The target was a glutaredoxin family protein from Nitrospirota. Its binding site ran from a hydrophobic patch, built around a tryptophan and an isoleucine, to a polar stretch bearing a histidine, an arginine and a lysine.

Target sequence: MVLRRKRVVRVTFYLKEGCWICDATQEMINGLMVKYDLKVTKVHIDSSDELYEMYRFDIPVLEFRDGSTLHGHIRKKDLLKKFEENKE

The starting design was a helical minibinder of 93 residues: SLGMIFNGMKKIVAKTVEKLEKLNKEEQKAEIVKVAKEIYEKFGLPPEDAGDLLFAVGKELVKEFPEKSQLINLFLHYADEYLNMVAEAEANQ

Folding the sequences together gives this model.
């Protein structure tokens, strides 16, 4: 029996309802929770005009603790690299 | 040349996105997987290189057609999924 702690990664996920690529991105993230303890904070960009104007063409946006982001078409390999760079 | 392949991929993706606008979610995924296979077979690139080039194509298309960004990125998402599957199959064989 091997006792291991998953590495924690904190992610802010900017999205909106009806965004199919956001849904697909969420499915990919969910599949990676077996390897990482992902602390995901969702920000719905419809909640303010400012957020909507800032992000409406860029969603899904993932923002990491180091301030860097991935957006739009987020590839699994680039996501895994960000997780490794931001694990606690 | 990679420039000719880039432009060929860009035309195929743009045309497919126009078709996707008229399809439901299940039909969109099926069409994307079909077109991704056609792209892979047509251009003869290793799957990782095809994926990197499609990533660059997608960035250019989103700049040109930001209002279609969700469909462009949906295409690229499932195309990348297909190419990753191909890459894994080739590594195991």
């Amino acid at each position: 029996m091997v006792l291991r702690r998953k590495r924690v990664v904190r992610v802010t996920f900017y999205l909106k309802e009806g965004c199919w690529i956001c849904d697909a991105t969420q499915e990919m993230i969910n599949g990676l929770m077996v390897k990482y303890d992902l602390k995901v904070t969702k920000v719905h960009i419809d909640s303010s005009d400012e957020l909507y104007e800032m992000y409406r063409f860029d969603i899904p946006v993932l923002e990491f603790r180091d301030g860097s982001t991935l957006h739009g078409h987020i590839r699994k390999k680039d996501l895994l690299k960000k997780f490794e760079e931001n694990k606690e | 040349s990679l420039g000719m392949i880039f432009n060929g991929m860009k035309k195929i993706v743009a045309k497919t996105v126009e078709k996707l606008e008229k399809l439901n979610k299940e039909e969109q995924k099926a069409e994307i997987v079909k077109v991704a296979k056609e792209i892979y077979e047509k251009f003869g690139l290793p799957p990782e290189d095809a994926g990197d080039l499609l990533f660059a194509v997608g960035k250019e298309l989103v700049k040109e057609f930001p209002e279609k960004s969700q469909l462009i990125n949906l295409f690229l998402h499932y195309a990348d999924e297909y190419l990753n599957m191909v890459a894994e199959a080739e590594a195991n064989q």

The binder's fourth helix lay across the site, from target Trp20 and Ile21 to His73 and Arg75. Its second helix also touched Trp20, while its third faced target His73, Arg75 and Lys77. All structures, and all verdicts on whether binding rose, fell or held, were computed rather than measured. Each variant was made from the best design up to that point, called the parent sequence.

## Variant 1: Q70M

Q70M was predicted to leave binding about unchanged. On the binder's fourth helix, methionine rested against target Cys19 and Ile21 as glutamine had, suggesting that the amide was dispensable when a side chain of similar reach replaced it. Gln70 was kept.

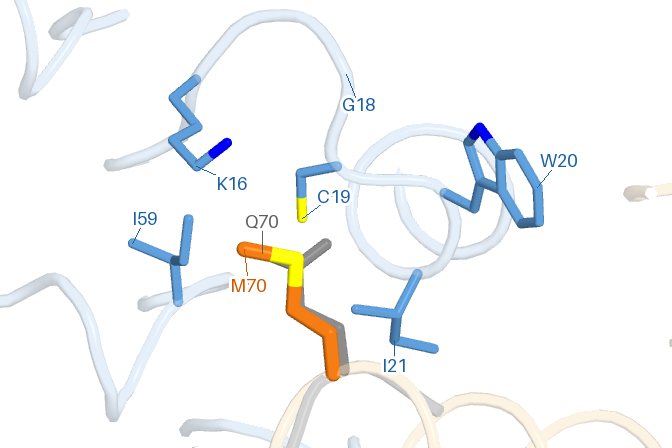
Q70M, with the old side chain gray, the new one orange, and target residues including Cys19 and Ile21 blue. In every panel, a dashed line is a polar contact in that particular model; the description keeps to bonds found in a majority of the models.

## Variant 2: Q28E, F55L, Q70S

This variant behaved as a severely compromised binder in the predictions. Binder Glu28 still met target Trp20, but Leu55 only grazed target His73, where phenylalanine had covered both His73 and Arg75. Binder Ser70 scarcely reached target Cys19 and Ile21. Thinner packing in two places was the likely cause, though the substitutions could not be judged separately.

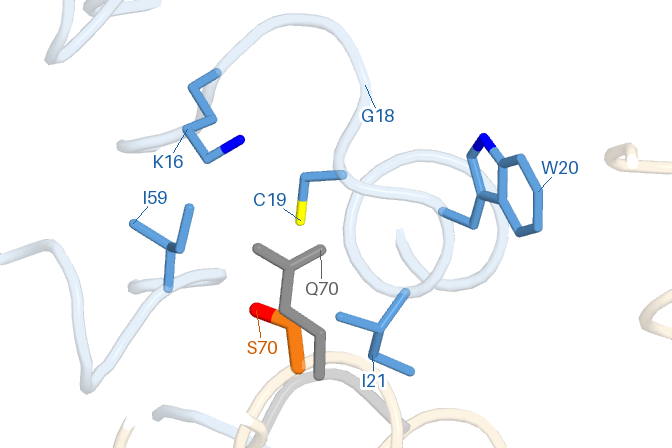
Q70S beside target Cys19, Ile21 and Ile59.

## Variant 3: L74F

Predicted affinity following L74F turned out lower. Leu74, on the binder's fourth helix, had contacted both target Trp20 and Ile21, whereas phenylalanine met only Trp20. Binder Gln70 also shifted from Ile21 to Trp20, and binder Gln28 lost Trp20. The rigid ring apparently fitted this patch less well than leucine.

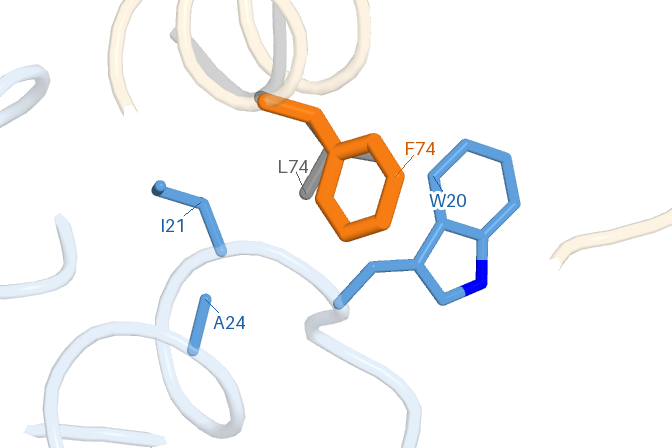
L74F beside target Trp20, Ile21 and Ala24.

## Variant 4: P66L, Q70E, H77R

In models of the complex, this variant bound far less favorably than the parent sequence. Previously, the binder's loop residue Pro66 had brushed target Phe57, Gln70 had met target Cys19 and Ile21, and His77 had lain against target Ile21, Ala24 and Met28. The variant could not be placed reliably, so its contacts were unknown. Two new charges facing a largely nonpolar surface may have been costly.

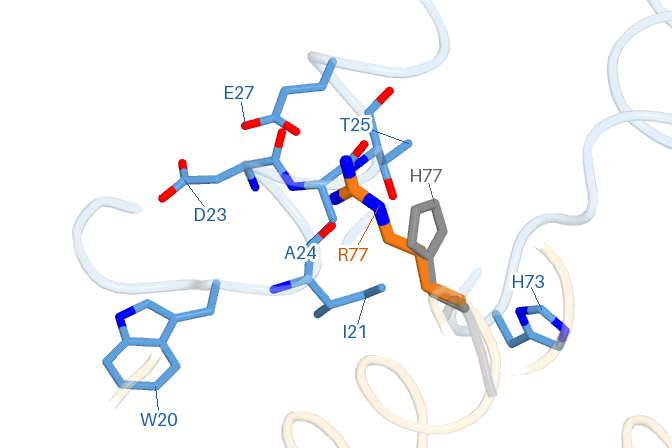
H77R, laid onto the parent's pose, near target Ile21, Ala24 and Glu27.

## Variant 5: K15E, F55E, E90L

Computationally, the binder carrying these substitutions bound more favorably than the parent sequence. On its third helix, Glu55 replaced phenylalanine's packing against target His73 with a hydrogen bond and stayed against Arg75. Binder Asp80 also gained a salt bridge to that arginine. Binder positions 15 and 90, on the first and fourth helices, made no lasting target contact, so Glu55 was the likeliest contributor, although it was not isolated here. All three were carried forward.

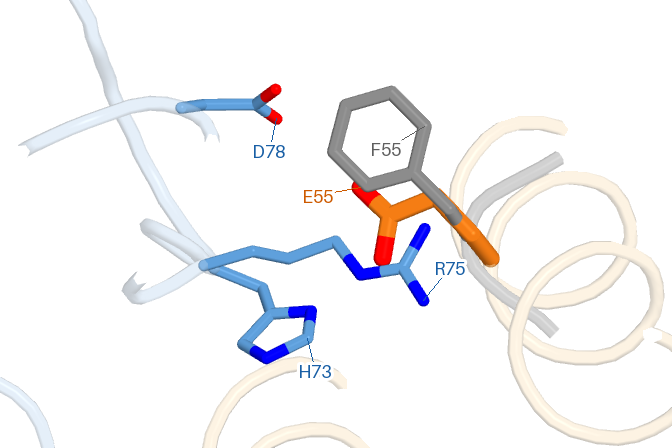
F55E beside target His73, Arg75 and Asp78.

## Variant 6: E55N

It would seem that E55N left modelled affinity lower. Asparagine retained the hydrogen bond to target His73 and the contact with Arg75, but binder Asn73 lost its bond to the His73 backbone. Glutamate's greater reach, or its negative charge near the arginine, probably mattered.

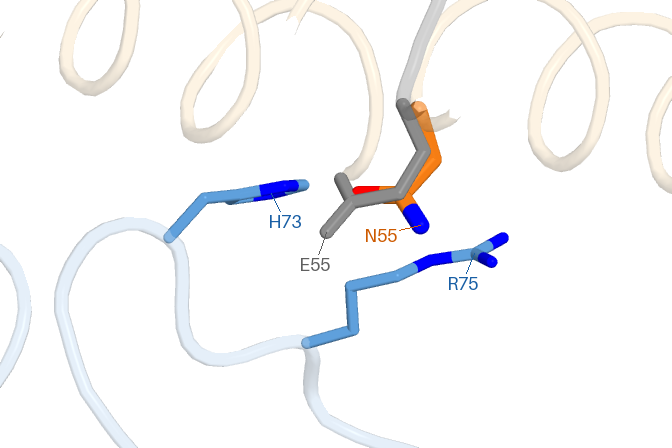
E55N beside target His73 and Arg75.

## Variant 7: N24S, G51A, E55F

Together, these substitutions were predicted to weaken binding. Binder positions 24, in a loop, and 51, on the third helix, remained at the fringes of target Trp20 and Arg75, respectively. Restoring Phe55 exchanged the hydrogen bond to target His73 for packing, consistent with a preference for glutamate, though the other changes may have contributed.

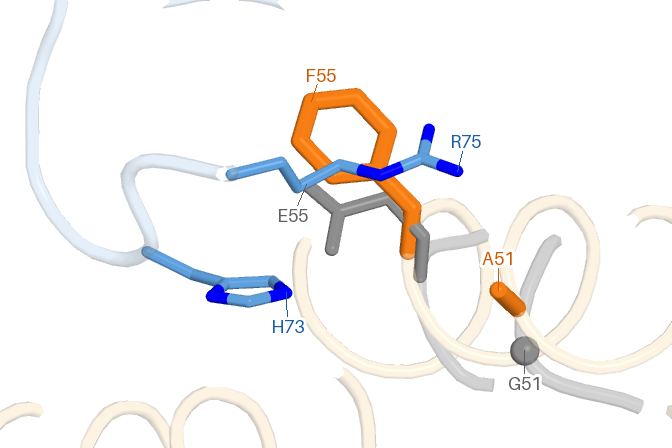
E55F and G51A near target His73 and Arg75.

## Variant 8: L76I

Variant L76I behaved as a poorer binder in the models. Both side chains leaned on target His73 from the fourth helix, so the contacts did not explain the loss. Isoleucine branches closer to the backbone and generally suits helices less well, which offered one possible reason.

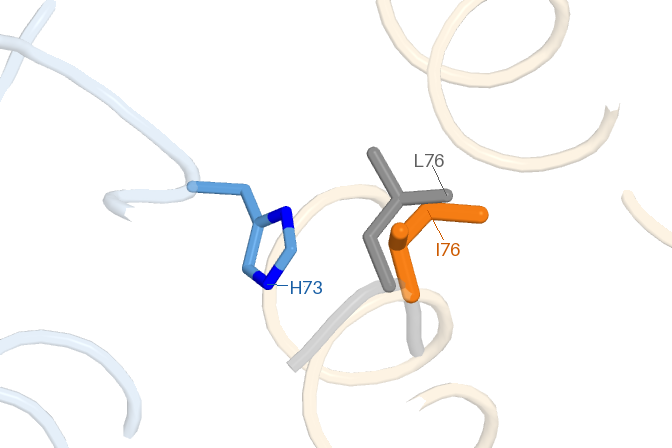
L76I beside target His73.

## Variant 9: Q70W, N73Y, H77S

Computed affinity following these substitutions turned out much lower. Binder Tyr73 touched target Ile21 but lacked asparagine's hydrogen bond to the target His73 backbone. Binder Trp70 and Ser77 both met target Trp20 instead of Ile21, and binder Leu74 lost Ile21 too. Binder Lys25 also parted from target Trp20 and Asp23. Changing three side-chain sizes probably disturbed how the fourth helix sat.

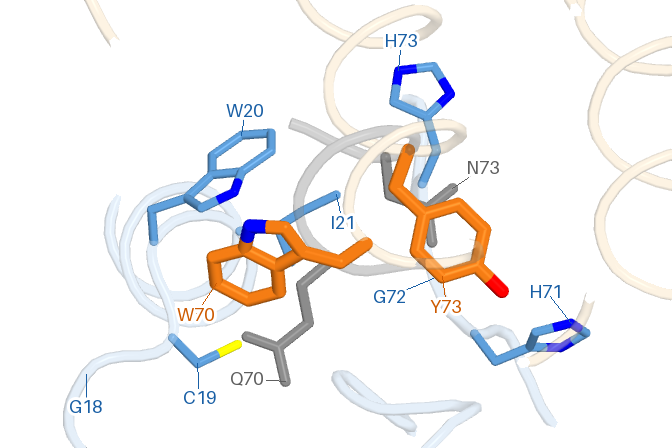
N73Y and Q70W near target Cys19, Trp20, Ile21 and His73.

## Variant 10: D80E

In the modelled complex, the D80E variant bound more favorably than the parent sequence. On the binder's fourth helix, Asp80 already touched target His73 and formed a salt bridge with Arg75. Glutamate kept both interactions, adding a hydrogen bond to His73 and packing against Arg75. One extra methylene apparently brought the same charge into a better position. Glu80 joined the parent sequence.

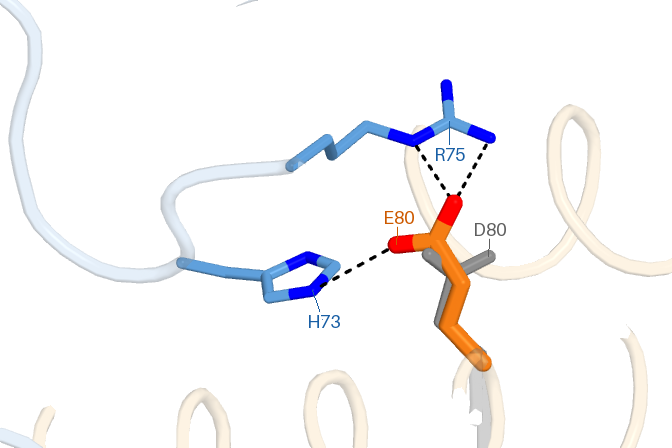
D80E beside target His73 and Arg75.

## Variant 11: E55D, S69R, L74M

Computationally, this binder compared very unfavorably with the parent sequence. Its shorter Asp55 lost the hydrogen bond to target His73. Binder Arg69 kept serine's bond to the target Phe57 backbone and added packing, while Met74 retained target Trp20 and Ile21. Other losses included the salt bridge from binder Lys25 to target Asp23. Shortening the acid plausibly hurt, but could not be blamed alone.

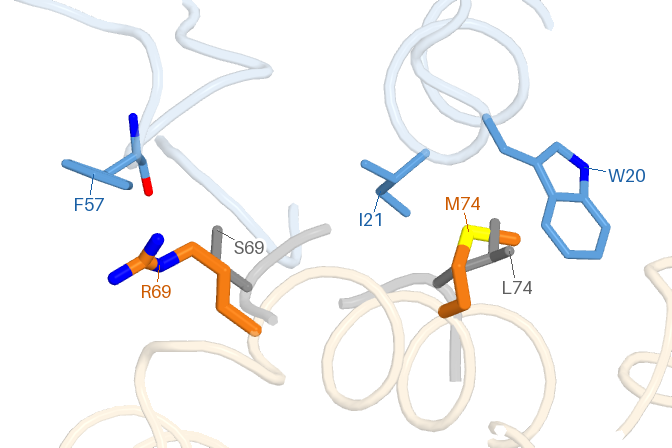
L74M and S69R near target Trp20, Ile21 and Phe57.

## Variant 12: D52I

D52I seemed to leave predicted affinity about where it was. On the binder's third helix, Asp52 had formed salt bridges with target Arg75 and Lys77, whereas isoleucine made no stable contact. New packing, by binder Glu67 on target Phe57 and binder Gln70 on target Ile59, may have compensated, or the bridges may have been worth little. Asp52 was kept.

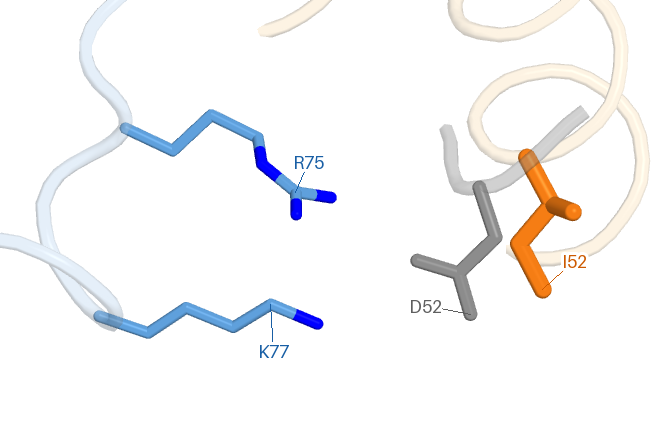
D52I near target Arg75 and Lys77.

## Variant 13: K25P, N73F, E80I

These substitutions were predicted to weaken binding greatly. Binder Pro25, on the second helix, lost the salt bridge to target Asp23, and Ile80 lost the polar bonds to target His73 and Arg75. Binder Phe73 left His73 for target Ile21 and Asp58, while binder Gln70 lost its usual packing. Removing charge pairs at both ends of the site while enlarging a central residue probably compounded the damage.

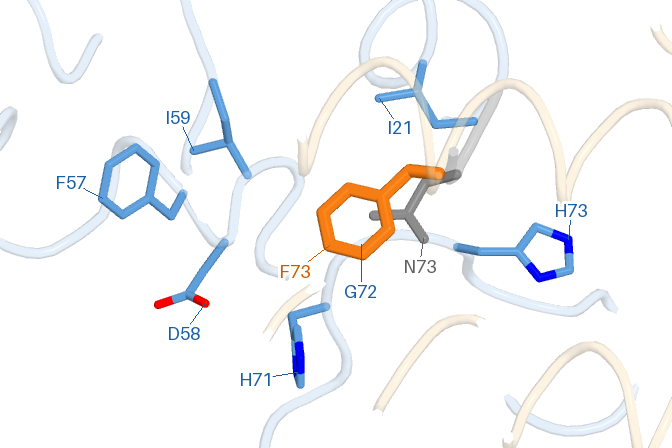
N73F among target Ile21, Asp58, Gly72 and His73.

## Variant 14: L23E, N24Q, E80R

This variant behaved as a weaker binder in the predictions. Binder loop positions 23 and 24 gave up only glancing contact with target Trp20. Arg80, however, replaced a salt bridge with a positive charge beside target Arg75, and binder Asp52 lost its bridge to target Lys77. Repulsion was the most natural explanation, though it was not tested alone.

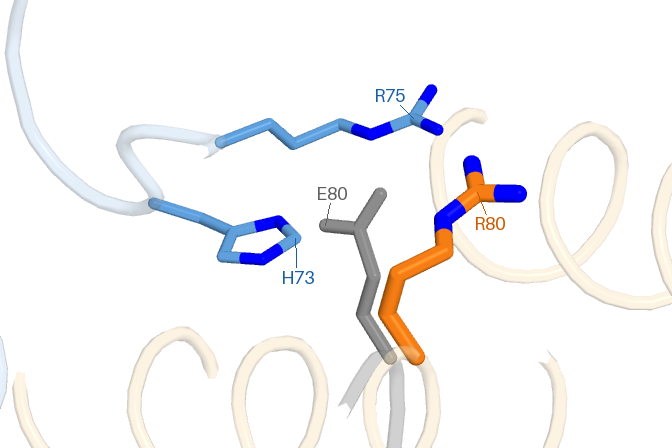
E80R beside target His73 and Arg75.

## Variant 15: Q70N, N73W, E80D

Expected affinity following these substitutions turned out far lower. Binder Asn70 no longer reached target Cys19, and bulky Trp73 added contact with target Ile21. Binder Asp80 kept its salt bridge but surrendered the hydrogen bond to target His73 and the packing on Arg75. Aspartate had already fared worse than glutamate there, and the other size changes may have deepened the loss.

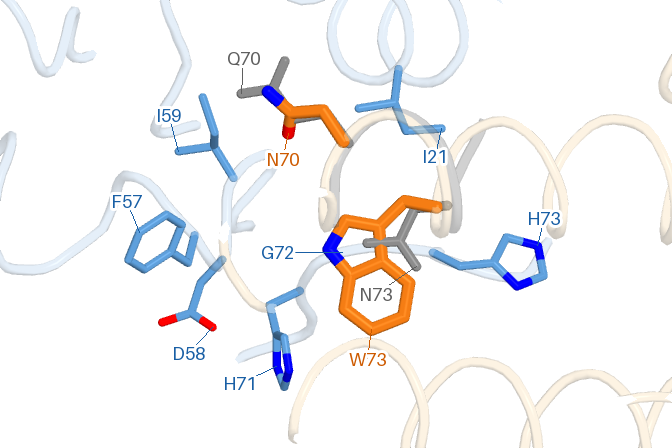
N73W and Q70N near target Ile21, Gly72 and His73.

## Variant 16: L74Y

In models of the complex, the L74Y variant bound less favorably than the parent sequence. Like phenylalanine, tyrosine kept target Trp20 but lost Ile21. Two rings giving the same result strengthened the inference that leucine's shape let it span both residues.

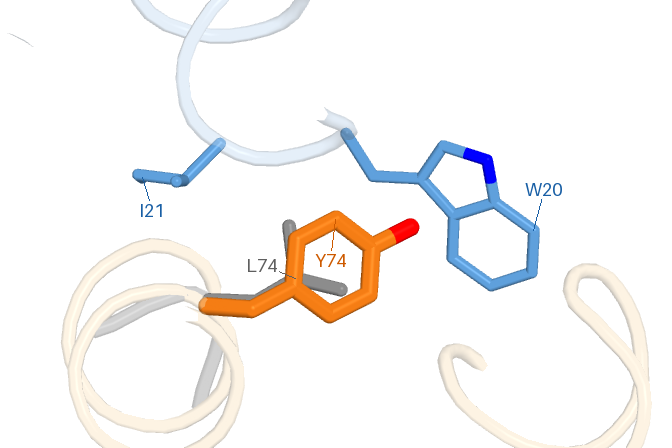
L74Y beside target Trp20 and Ile21.

## The resulting design

The best design carried K15E, F55E, D80E and E90L. It was predicted to bind far better than the starting design, with a confidently modelled interface.

Final sequence: SLGMIFNGMKKIVAETVEKLEKLNKEEQKAEIVKVAKEIYEKFGLPPEDAGDLLEAVGKELVKEFPEKSQLINLFLHYAEEYLNMVAEALANQ

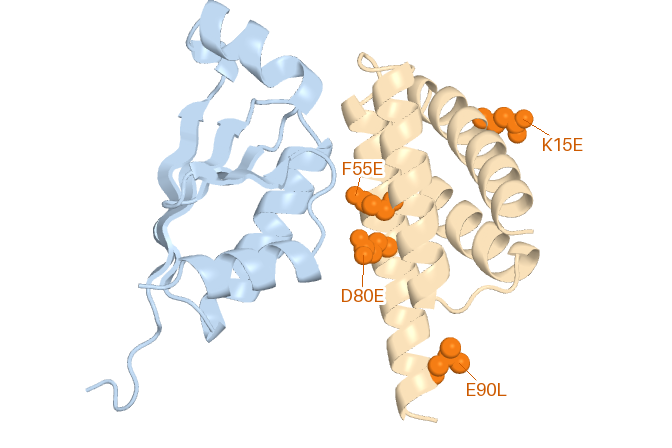
The final complex, with the target pale blue, the binder pale orange, and side chains that differ from the start as orange spheres.

## What this target wanted

The predictions favored glutamates at binder positions 55 and 80, long enough to hydrogen-bond target His73 while lying against Arg75. Asparagine at 55 and aspartate at 80 each did worse. Leucine was preferred at binder position 74, spanning target Trp20 and Ile21, and at 76, against target His73. Binder position 70 accepted glutamine or methionine, and the salt bridges of binder Asp52 appeared dispensable.

Binder Lys25, Ser69, Asn73 and His77 also lined the interface. They were changed only in combinations, all unfavorable, so keeping them was the cautious choice. The predictions argued against aromatic rings at binder position 74 and isoleucine at 76 and, more tentatively, against large rings at 73, short side chains at 70, and a positive or nonpolar residue at 80.